# Tuning a minibinder against an HPt domain protein

The target is an HPt domain-containing protein from Neosynechococcus sphagnicola.

Target sequence: MQEPSHQNDPPSENPINWEFLHQLSDGDTEFQMELLDVFVTDTQSNLDLIKTAIAAQDCRGVEQSAHRIKGASGSLGITAMQSVAATLEDQARDQQLTDAIELLSRLEWLLQTVEAAGSLAS

Starting binder sequence: SNPVAAEAIYELLKEFERDGDLIPLVIVYLILKRMPPEERKEVVEKYKEEIEKAVEKFEELLAEEQ

A model of the two together, with the target as the first chain:
Amino acid sequence: MQEPSHQNDPPSENPINWEFLHQLSDGDTEFQMELLDVFVTDTQSNLDLIKTAIAAQDCRGVEQSAHRIKGASGSLGITAMQSVAATLEDQARDQQLTDAIELLSRLEWLLQTVEAAGSLAS
Amino acid sequence: SNPVAAEAIYELLKEFERDGDLIPLVIVYLILKRMPPEERKEVVEKYKEEIEKAVEKFEELLAEEQ
Repeated sequence: MQEPSHQNDPPSENPINWEFLHQLSDGDTEFQMELLDVFVTDTQSNLDLIKTAIAAQDCRGVEQSAHRIKGASGSLGITAMQSVAATLEDQARDQQLTDAIELLSRLEWLLQTVEAAGSLAS
Repeated sequence: SNPVAAEAIYELLKEFERDGDLIPLVIVYLILKRMPPEERKEVVEKYKEEIEKAVEKFEELLAEEQ
């Protein structure tokens, strides 16, 4: 019987992979903040578009904006947001918006966490 | 060299080609701007085709505004 993995319990919900961002930026903290600021601004715009698209039952609009969040998140190592956005994109592609409000709320919470973490890293 | 940054550039160029959103290009620019000149030259040459397609996409977007 393996020893219980108490210290390896489920990963924290930290949305920023700082090791990845450090590798991407060669350790330049100011550059990291610049990248995160661009990401936050762009992602907030796409979340607003998703809200509008859900209200209009516009599955293509949800899919397109979720795809953009997925791409930007992945490129910056924000894997929690990449994963949620991918789920939302896949469901919208299948014309299923049942979970869209919940997934949108999850993305909004994660974005606030990213924004707060960026402010503290300076 | 920074393979993480190079792969990010590749993926961002593909995103711009598909969607036409400028933010991926802004991020590509920021990454390239901070690379040492020799590394930047190698990356630009490696992804020359993707960069050329991004330029073509940008020209298409400009033409559509006319």

All structures and binding effects here are computed by a model rather than measured.

## Step 1: A8V

A8 lies in the binder's first helix. The model cannot place the starting design reliably, so this alanine has no assignable contacts. What A8V does, basically, is boost predicted binding, and the variant becomes the current lead. V8 rests against target F20 and L24, where its extra methyl groups probably give the helix a hydrophobic foothold.

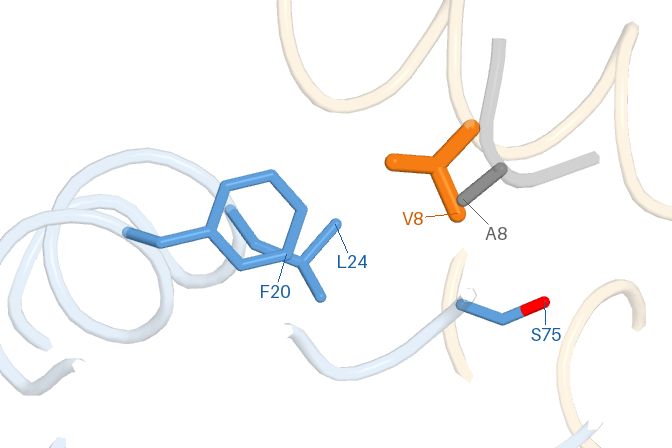
A8V near target F20, L24 and S75, with the old side chain gray, the new one orange and target residues blue. In every panel, a dashed line is a polar contact in that particular model; some don't hold up in repeat predictions, and the text doesn't count them.

## Step 2: V4T

One helical turn earlier, binder V4 contacts target F20, Q23 and L24. For the V4T variant, the predicted affinity declines, and the lead stays. The model no longer settles on a binding arrangement. Threonine has nearly valine's shape, so the likely problem is a hydroxyl pressed against a largely nonpolar patch.

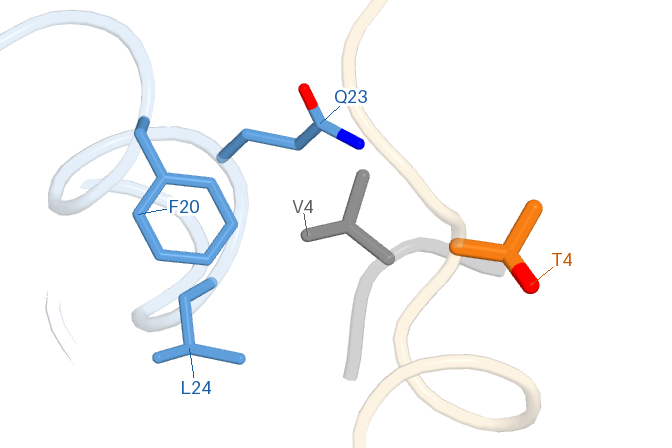
V4T beside target F20, Q23 and L24.

## Step 3: L30I + R34Q

In the binder's second helix, L30 lies against target E34 and L35, while R34 covers target F31 and forms salt bridges with target D28 and E34. On this prediction, L30I + R34Q would make binding weaker, so neither is kept. The binder's placement becomes uncertain. Altered branching or lost charge could be responsible.

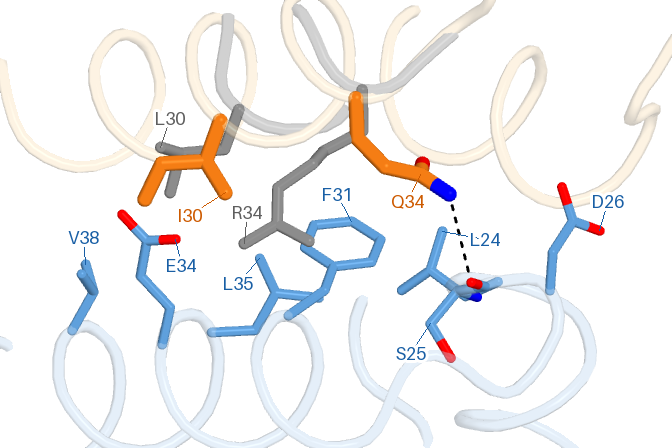
L30I + R34Q near target F31, E34 and L35.

## Step 4: I23F

Binder I23, early in helix 2, touches only target D42. What I23F does is boost modelled binding by a wide margin, giving a new lead. F23 reaches target V38, F39 and A72 as well as D42. The ring apparently fills a hydrophobic recess that isoleucine leaves open.

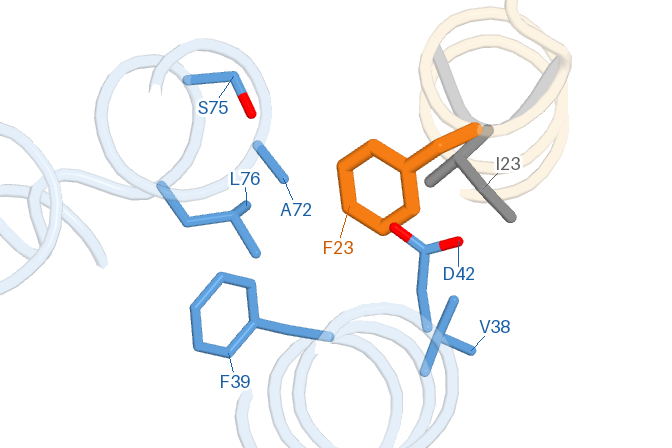
I23F among target V38, F39, D42 and A72.

## Step 5: D19Q

At the end of binder helix 1, D19 leans on target H67 and hydrogen-bonds to it. For the D19Q variant, the computed affinity holds about steady, and the lead is unchanged. Q19 still touches H67, but the hydrogen bond now comes from binder E15, which may compensate.

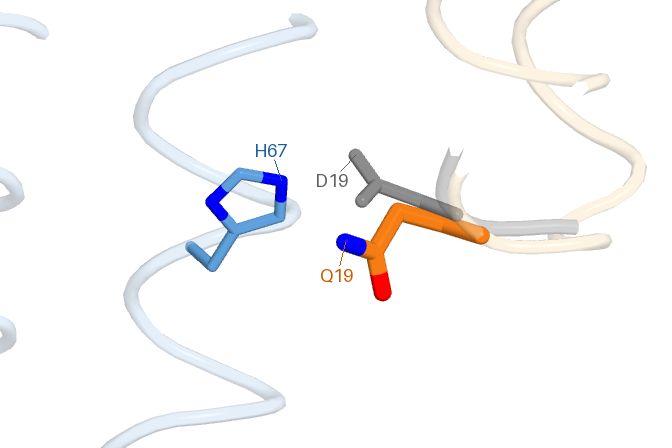
D19Q next to target H67.

## Step 6: N2Y + V26F + I27Y

Binder N2, in the opening loop, hydrogen-bonds to target D26 and the backbone of target Q23 and L24. In binder helix 2, V26 grazes target V38 and I27 contacts target L35. On this prediction, the three mutations would make binding weaker, and they are dropped.

Y2 finds no lasting partner. F26 meets target V38, and Y27 touches V38 and A72 and hydrogen-bonds to D42, but binder F23 loses target F39 and A72. The new rings may crowd F23 out, though the lost N2 bonds could also explain the decline.

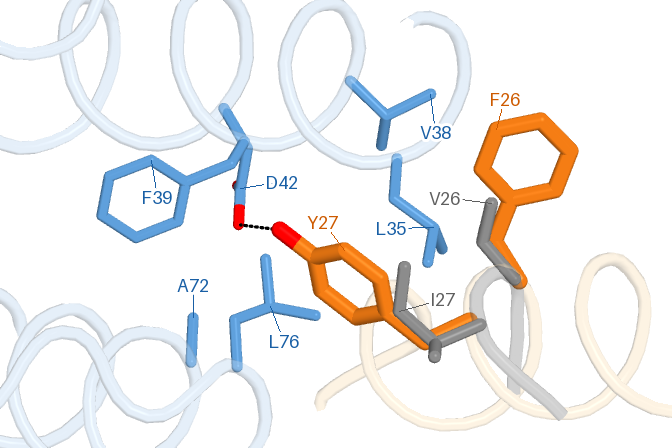
I27Y and V26F near target L35, V38, D42 and A72.

## Step 7: N2Y + E15D + L30S

Binder N2 makes its hydrogen bonds, E15 in helix 1 brushes target G71, and L30 spans target F31, E34 and L35. What this trio does is sharply reduce predicted binding, so the lead stands.

Y2 again lacks a partner, D15 skims target G71 and S75, and S30 keeps only F31. Binder S1 gains a backbone hydrogen bond with target Q23, while binder D21 loses its salt bridge to target R68. Shrinking the leucine plausibly hurts, but the effects cannot be separated.

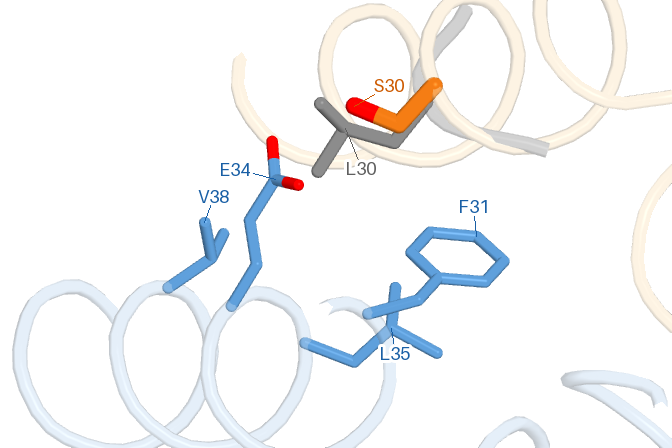
L30S beside target F31, E34, L35 and V38.

## Step 8: R34I

Binder R34 pairs with target D28 and E34 and lies across target F31. For the R34I variant, the predicted affinity declines steeply, and it is discarded. I34 touches target S25 and F31, but both salt bridges are gone. Nonpolar contact alone seems a poor substitute at this acidic edge.

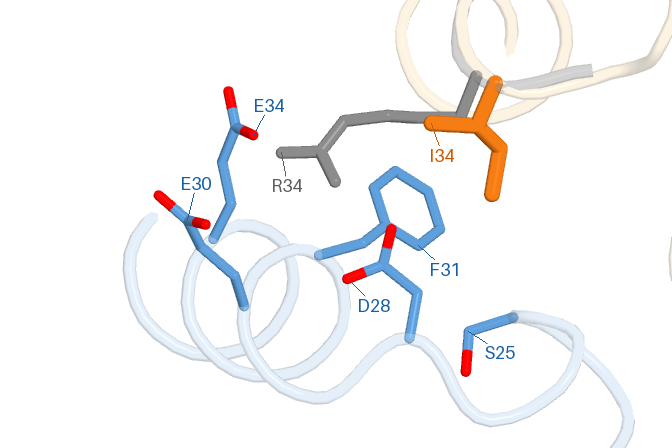
R34I near target S25, D28, F31 and E34.

## Step 9: D19E + R34H

Binder D19 hydrogen-bonds to target H67, and R34 bridges target D28 and E34. On this prediction, D19E + R34H would make binding stronger, and both enter the current lead.

E19 keeps the bond to H67, joined by binder E15. H34 hydrogen-bonds to target D28 and rests on D28 and F31. Binder I27 gains target V38, while binder D21 sits near the like-charged target D42. Histidine may suit the site by combining a polar contact with a flat ring, though neither mutation can claim the gain alone.

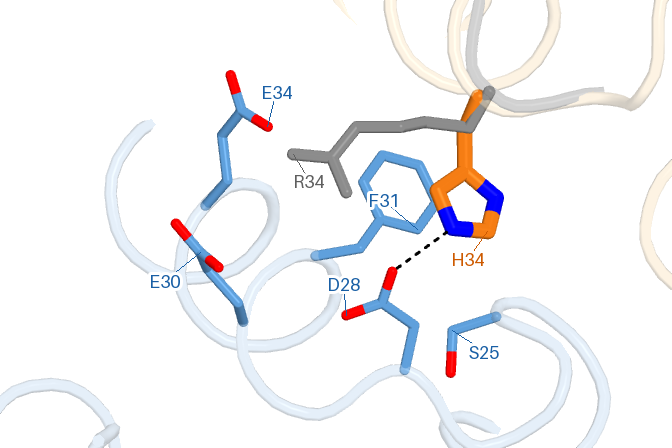
R34H near target D28, F31 and E34.

## Step 10: E19D + F23I

Binder E19 bonds to target H67, and F23 contacts target V38, F39, D42 and A72. What restoring both original residues does is reduce predicted binding, so the lead remains.

D19 retains the hydrogen bond, but binder E15 loses its own. I23 touches only D42, and binder I27 trades target L35 for L76. Given step 4, the vacated recess is the likelier cause.

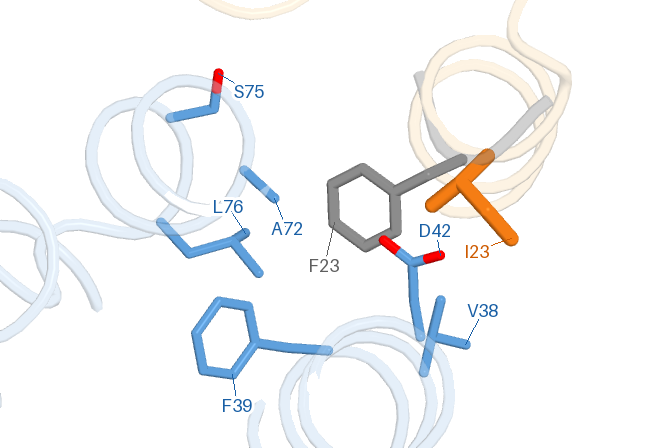
F23I among target V38, F39, D42 and A72.

## Step 11: R18Q

R18, in binder helix 1, has no persistent contact with the target. For the R18Q variant, the expected affinity holds roughly steady, and the mutation is not adopted. Q18 is equally unengaged, suggesting that the positive charge is dispensable.

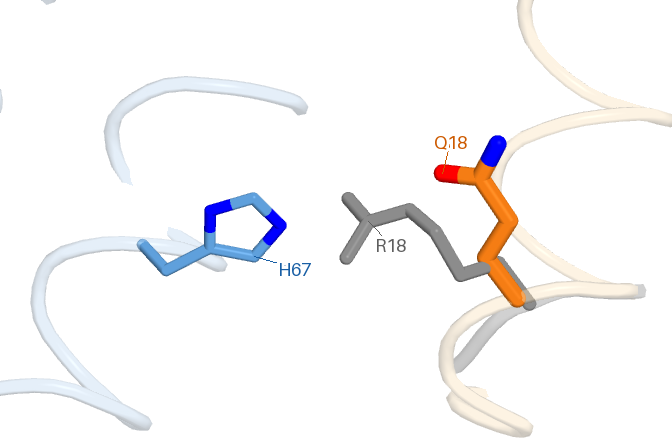
R18Q with target H67 nearby.

## Step 12: E15I + L30P

Binder E15 hydrogen-bonds to target H67, and L30 covers target F31, E34 and L35. On this prediction, E15I + L30P would make binding much weaker, and the pair is rejected.

I15 has no regular partner and P30 retains only F31, although binder H34 picks up target S25. Proline lacks a backbone NH and tends to distort helices, making it the stronger suspect.

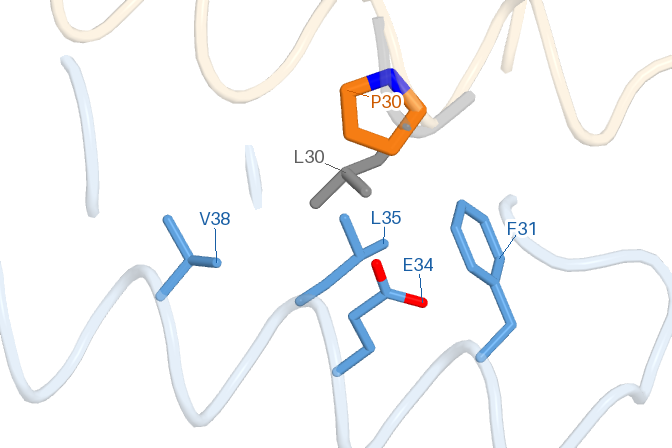
L30P beside target F31, E34, L35 and V38.

## Step 13: E65A

E65 sits near the end of binder helix 3, clear of the target. What E65A does, basically, is leave predicted binding as it was, and the lead keeps its glutamate. A65 makes no contact either, as suits such a remote position.

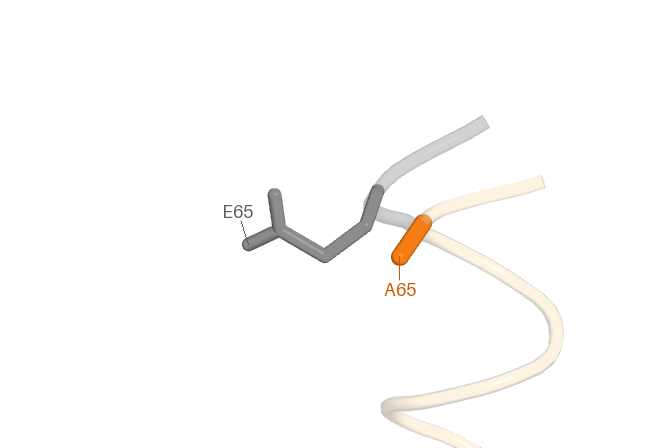
E65A, with no target residue close enough to draw.

## Step 14: V26T + L30F

Binder V26 lightly touches target V38, and L30 sits against target F31, E34 and L35. For the V26T + L30F variant, the modelled affinity declines heavily, and neither is retained.

T26 still grazes V38, while F30 contacts E34 and V38 but leaves F31 and L35. Binder N2 gains contact with target D26, but binder V4 loses target F20 and E15 its bond to H67. The ring may fit poorly and shift the binder, though T26 could contribute.

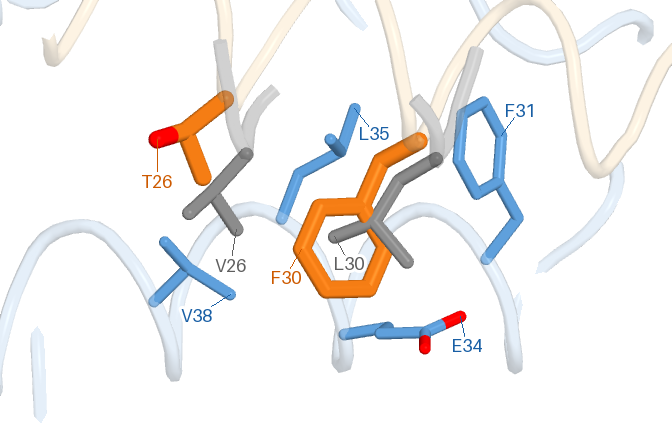
L30F and V26T near target F31, E34, L35 and V38.

## Step 15: A5G + R18E

In binder helix 1, A5 just reaches target L24 and R18 has no stable partner. On this prediction, A5G + R18E would make binding weaker, leaving the lead in place.

The new residues' contacts are unchanged, but binder N2 loses its bonds to target D26 and the Q23 backbone. Glycine may loosen the start of the helix, or the added negative charge may be unwelcome near an acidic target.

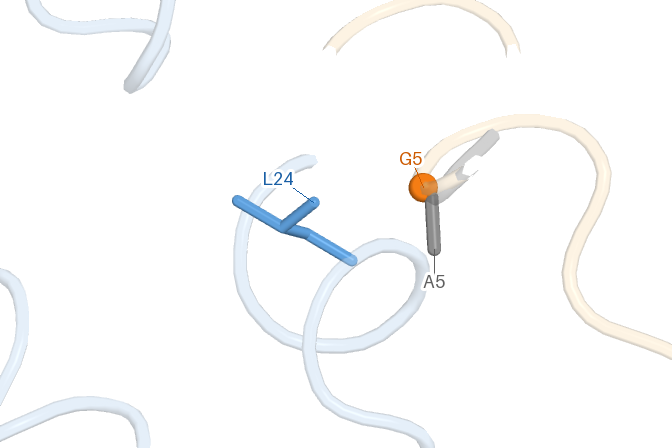
A5G next to target L24.

## Step 16: A5D + D21G + I27L

Binder A5 brushes target L24, the loop residue D21 lies against target R68 and near D42, and I27 contacts target L35 and V38. What these mutations do is greatly reduce predicted binding, and all are dropped.

No dependable arrangement emerges, so contacts cannot explain the result. A charge beside L24, a looser loop and a reshaped side chain at 27 are all candidates.

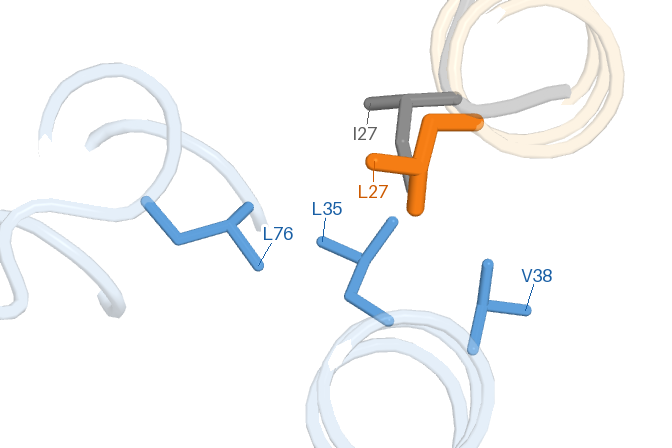
I27L near target L35, V38 and L76.

## Step 17: L30P

This step changes only binder L30, which touches target F31, E34 and L35. For the L30P variant, the predicted affinity declines drastically, and leucine stays.

P30 keeps only F31, and binder E15 loses its bond to target H67. Proline alone is thus enough for a loss like that in step 12, probably through reduced contact and a distorted helix.

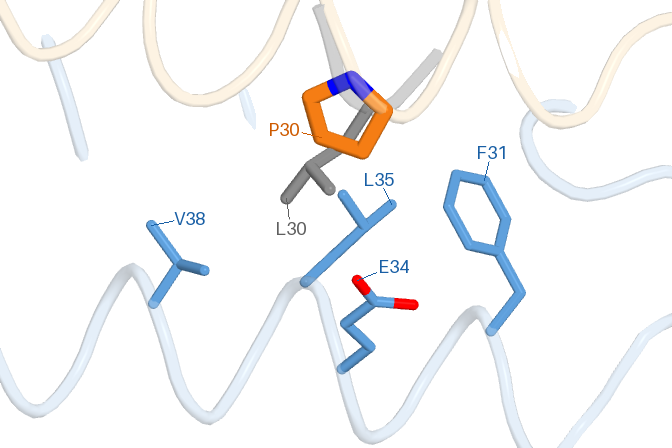
L30P alone, beside target F31, E34, L35 and V38.

## Step 18: A6E + E15T + I31L

Binder A6, in helix 1, has no consistent target contact, E15 bonds to target H67, and I31, in helix 2, touches target L24. On this prediction, A6E + E15T + I31L would make binding stronger, and all three join the lead.

Neither E6 nor T15 engages the target, so the E15 bond appears expendable. L31 keeps L24 and adds target F31. That fuller hydrophobic contact is a plausible explanation, though I31L is not tested alone.

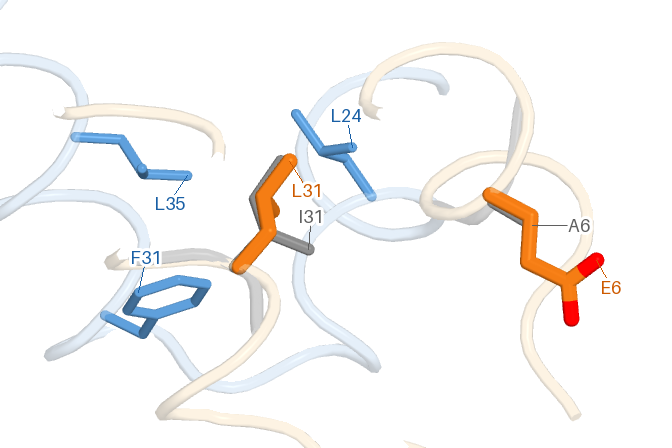
I31L and A6E, with target L24, F31 and L35.

## Step 19: D21S

In the current lead, binder D21 rests against target R68 and forms a salt bridge with it. What D21S does is leave predicted binding about where it was, so aspartate stays. S21 only skims R68, suggesting that the salt bridge adds little overall.

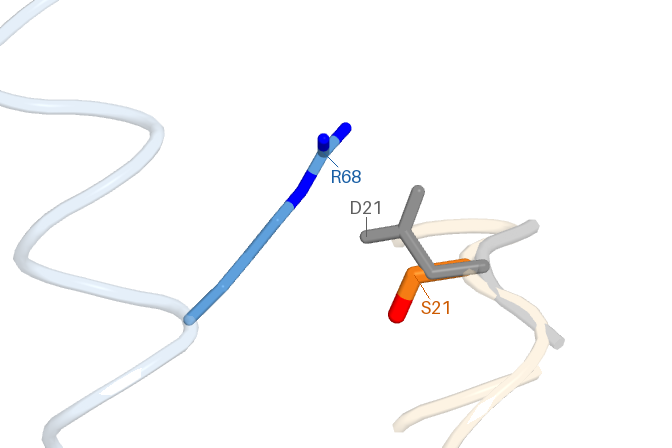
D21S beside target R68.

## What the target wants

The best design is the lead from step 18, carrying A6E + A8V + E15T + D19E + I23F + I31L + R34H. It is predicted to bind far better than the start, and the model is confident in its interface.

Final binder sequence: SNPVAEEVIYELLKTFEREGDLFPLVIVYLLLKHMPPEERKEVVEKYKEEIEKAVEKFEELLAEEQ

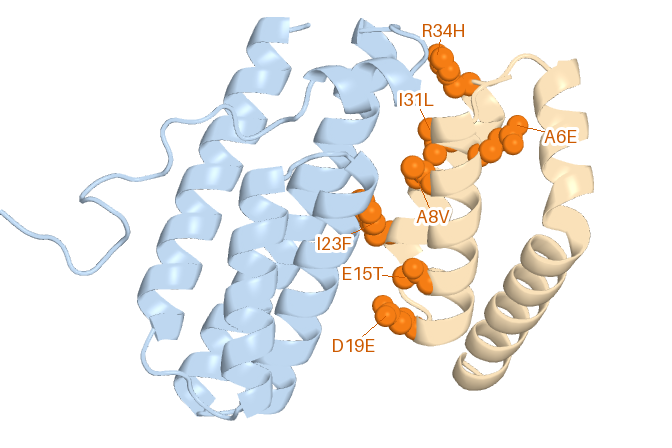
The final complex, with the target pale blue, the binder pale orange and side chains that differ from the start as orange spheres.

The predictions favor a hydrophobic face built from the binder's first two helices. Valines at 4 and 8 cover the target's patch around F20 and L24, and L12 meets target S75. Phenylalanine at 23, the largest isolated gain, reaches target V38, F39 and A72. Binder V26, I27, L30 and L31 cover target L24, F31, L35 and V38 with medium-sized aliphatic side chains, and every variant that replaces L30 fares worse.

Around the rim, the predictions favor polar partners: binder N2 for target D26 and the nearby backbone, E19 for target H67, and histidine or arginine at 34 for target D28. Binder positions 15, 18, 21 and 65 each tolerate at least one substitution.

They argue against a hydroxyl at binder position 4, proline at 30 and a purely nonpolar residue at 34. With less certainty, because those mutations come in groups, they also disfavor aromatic rings at 2, 26, 27 and 30, serine at 30, and glycine or aspartate at 5.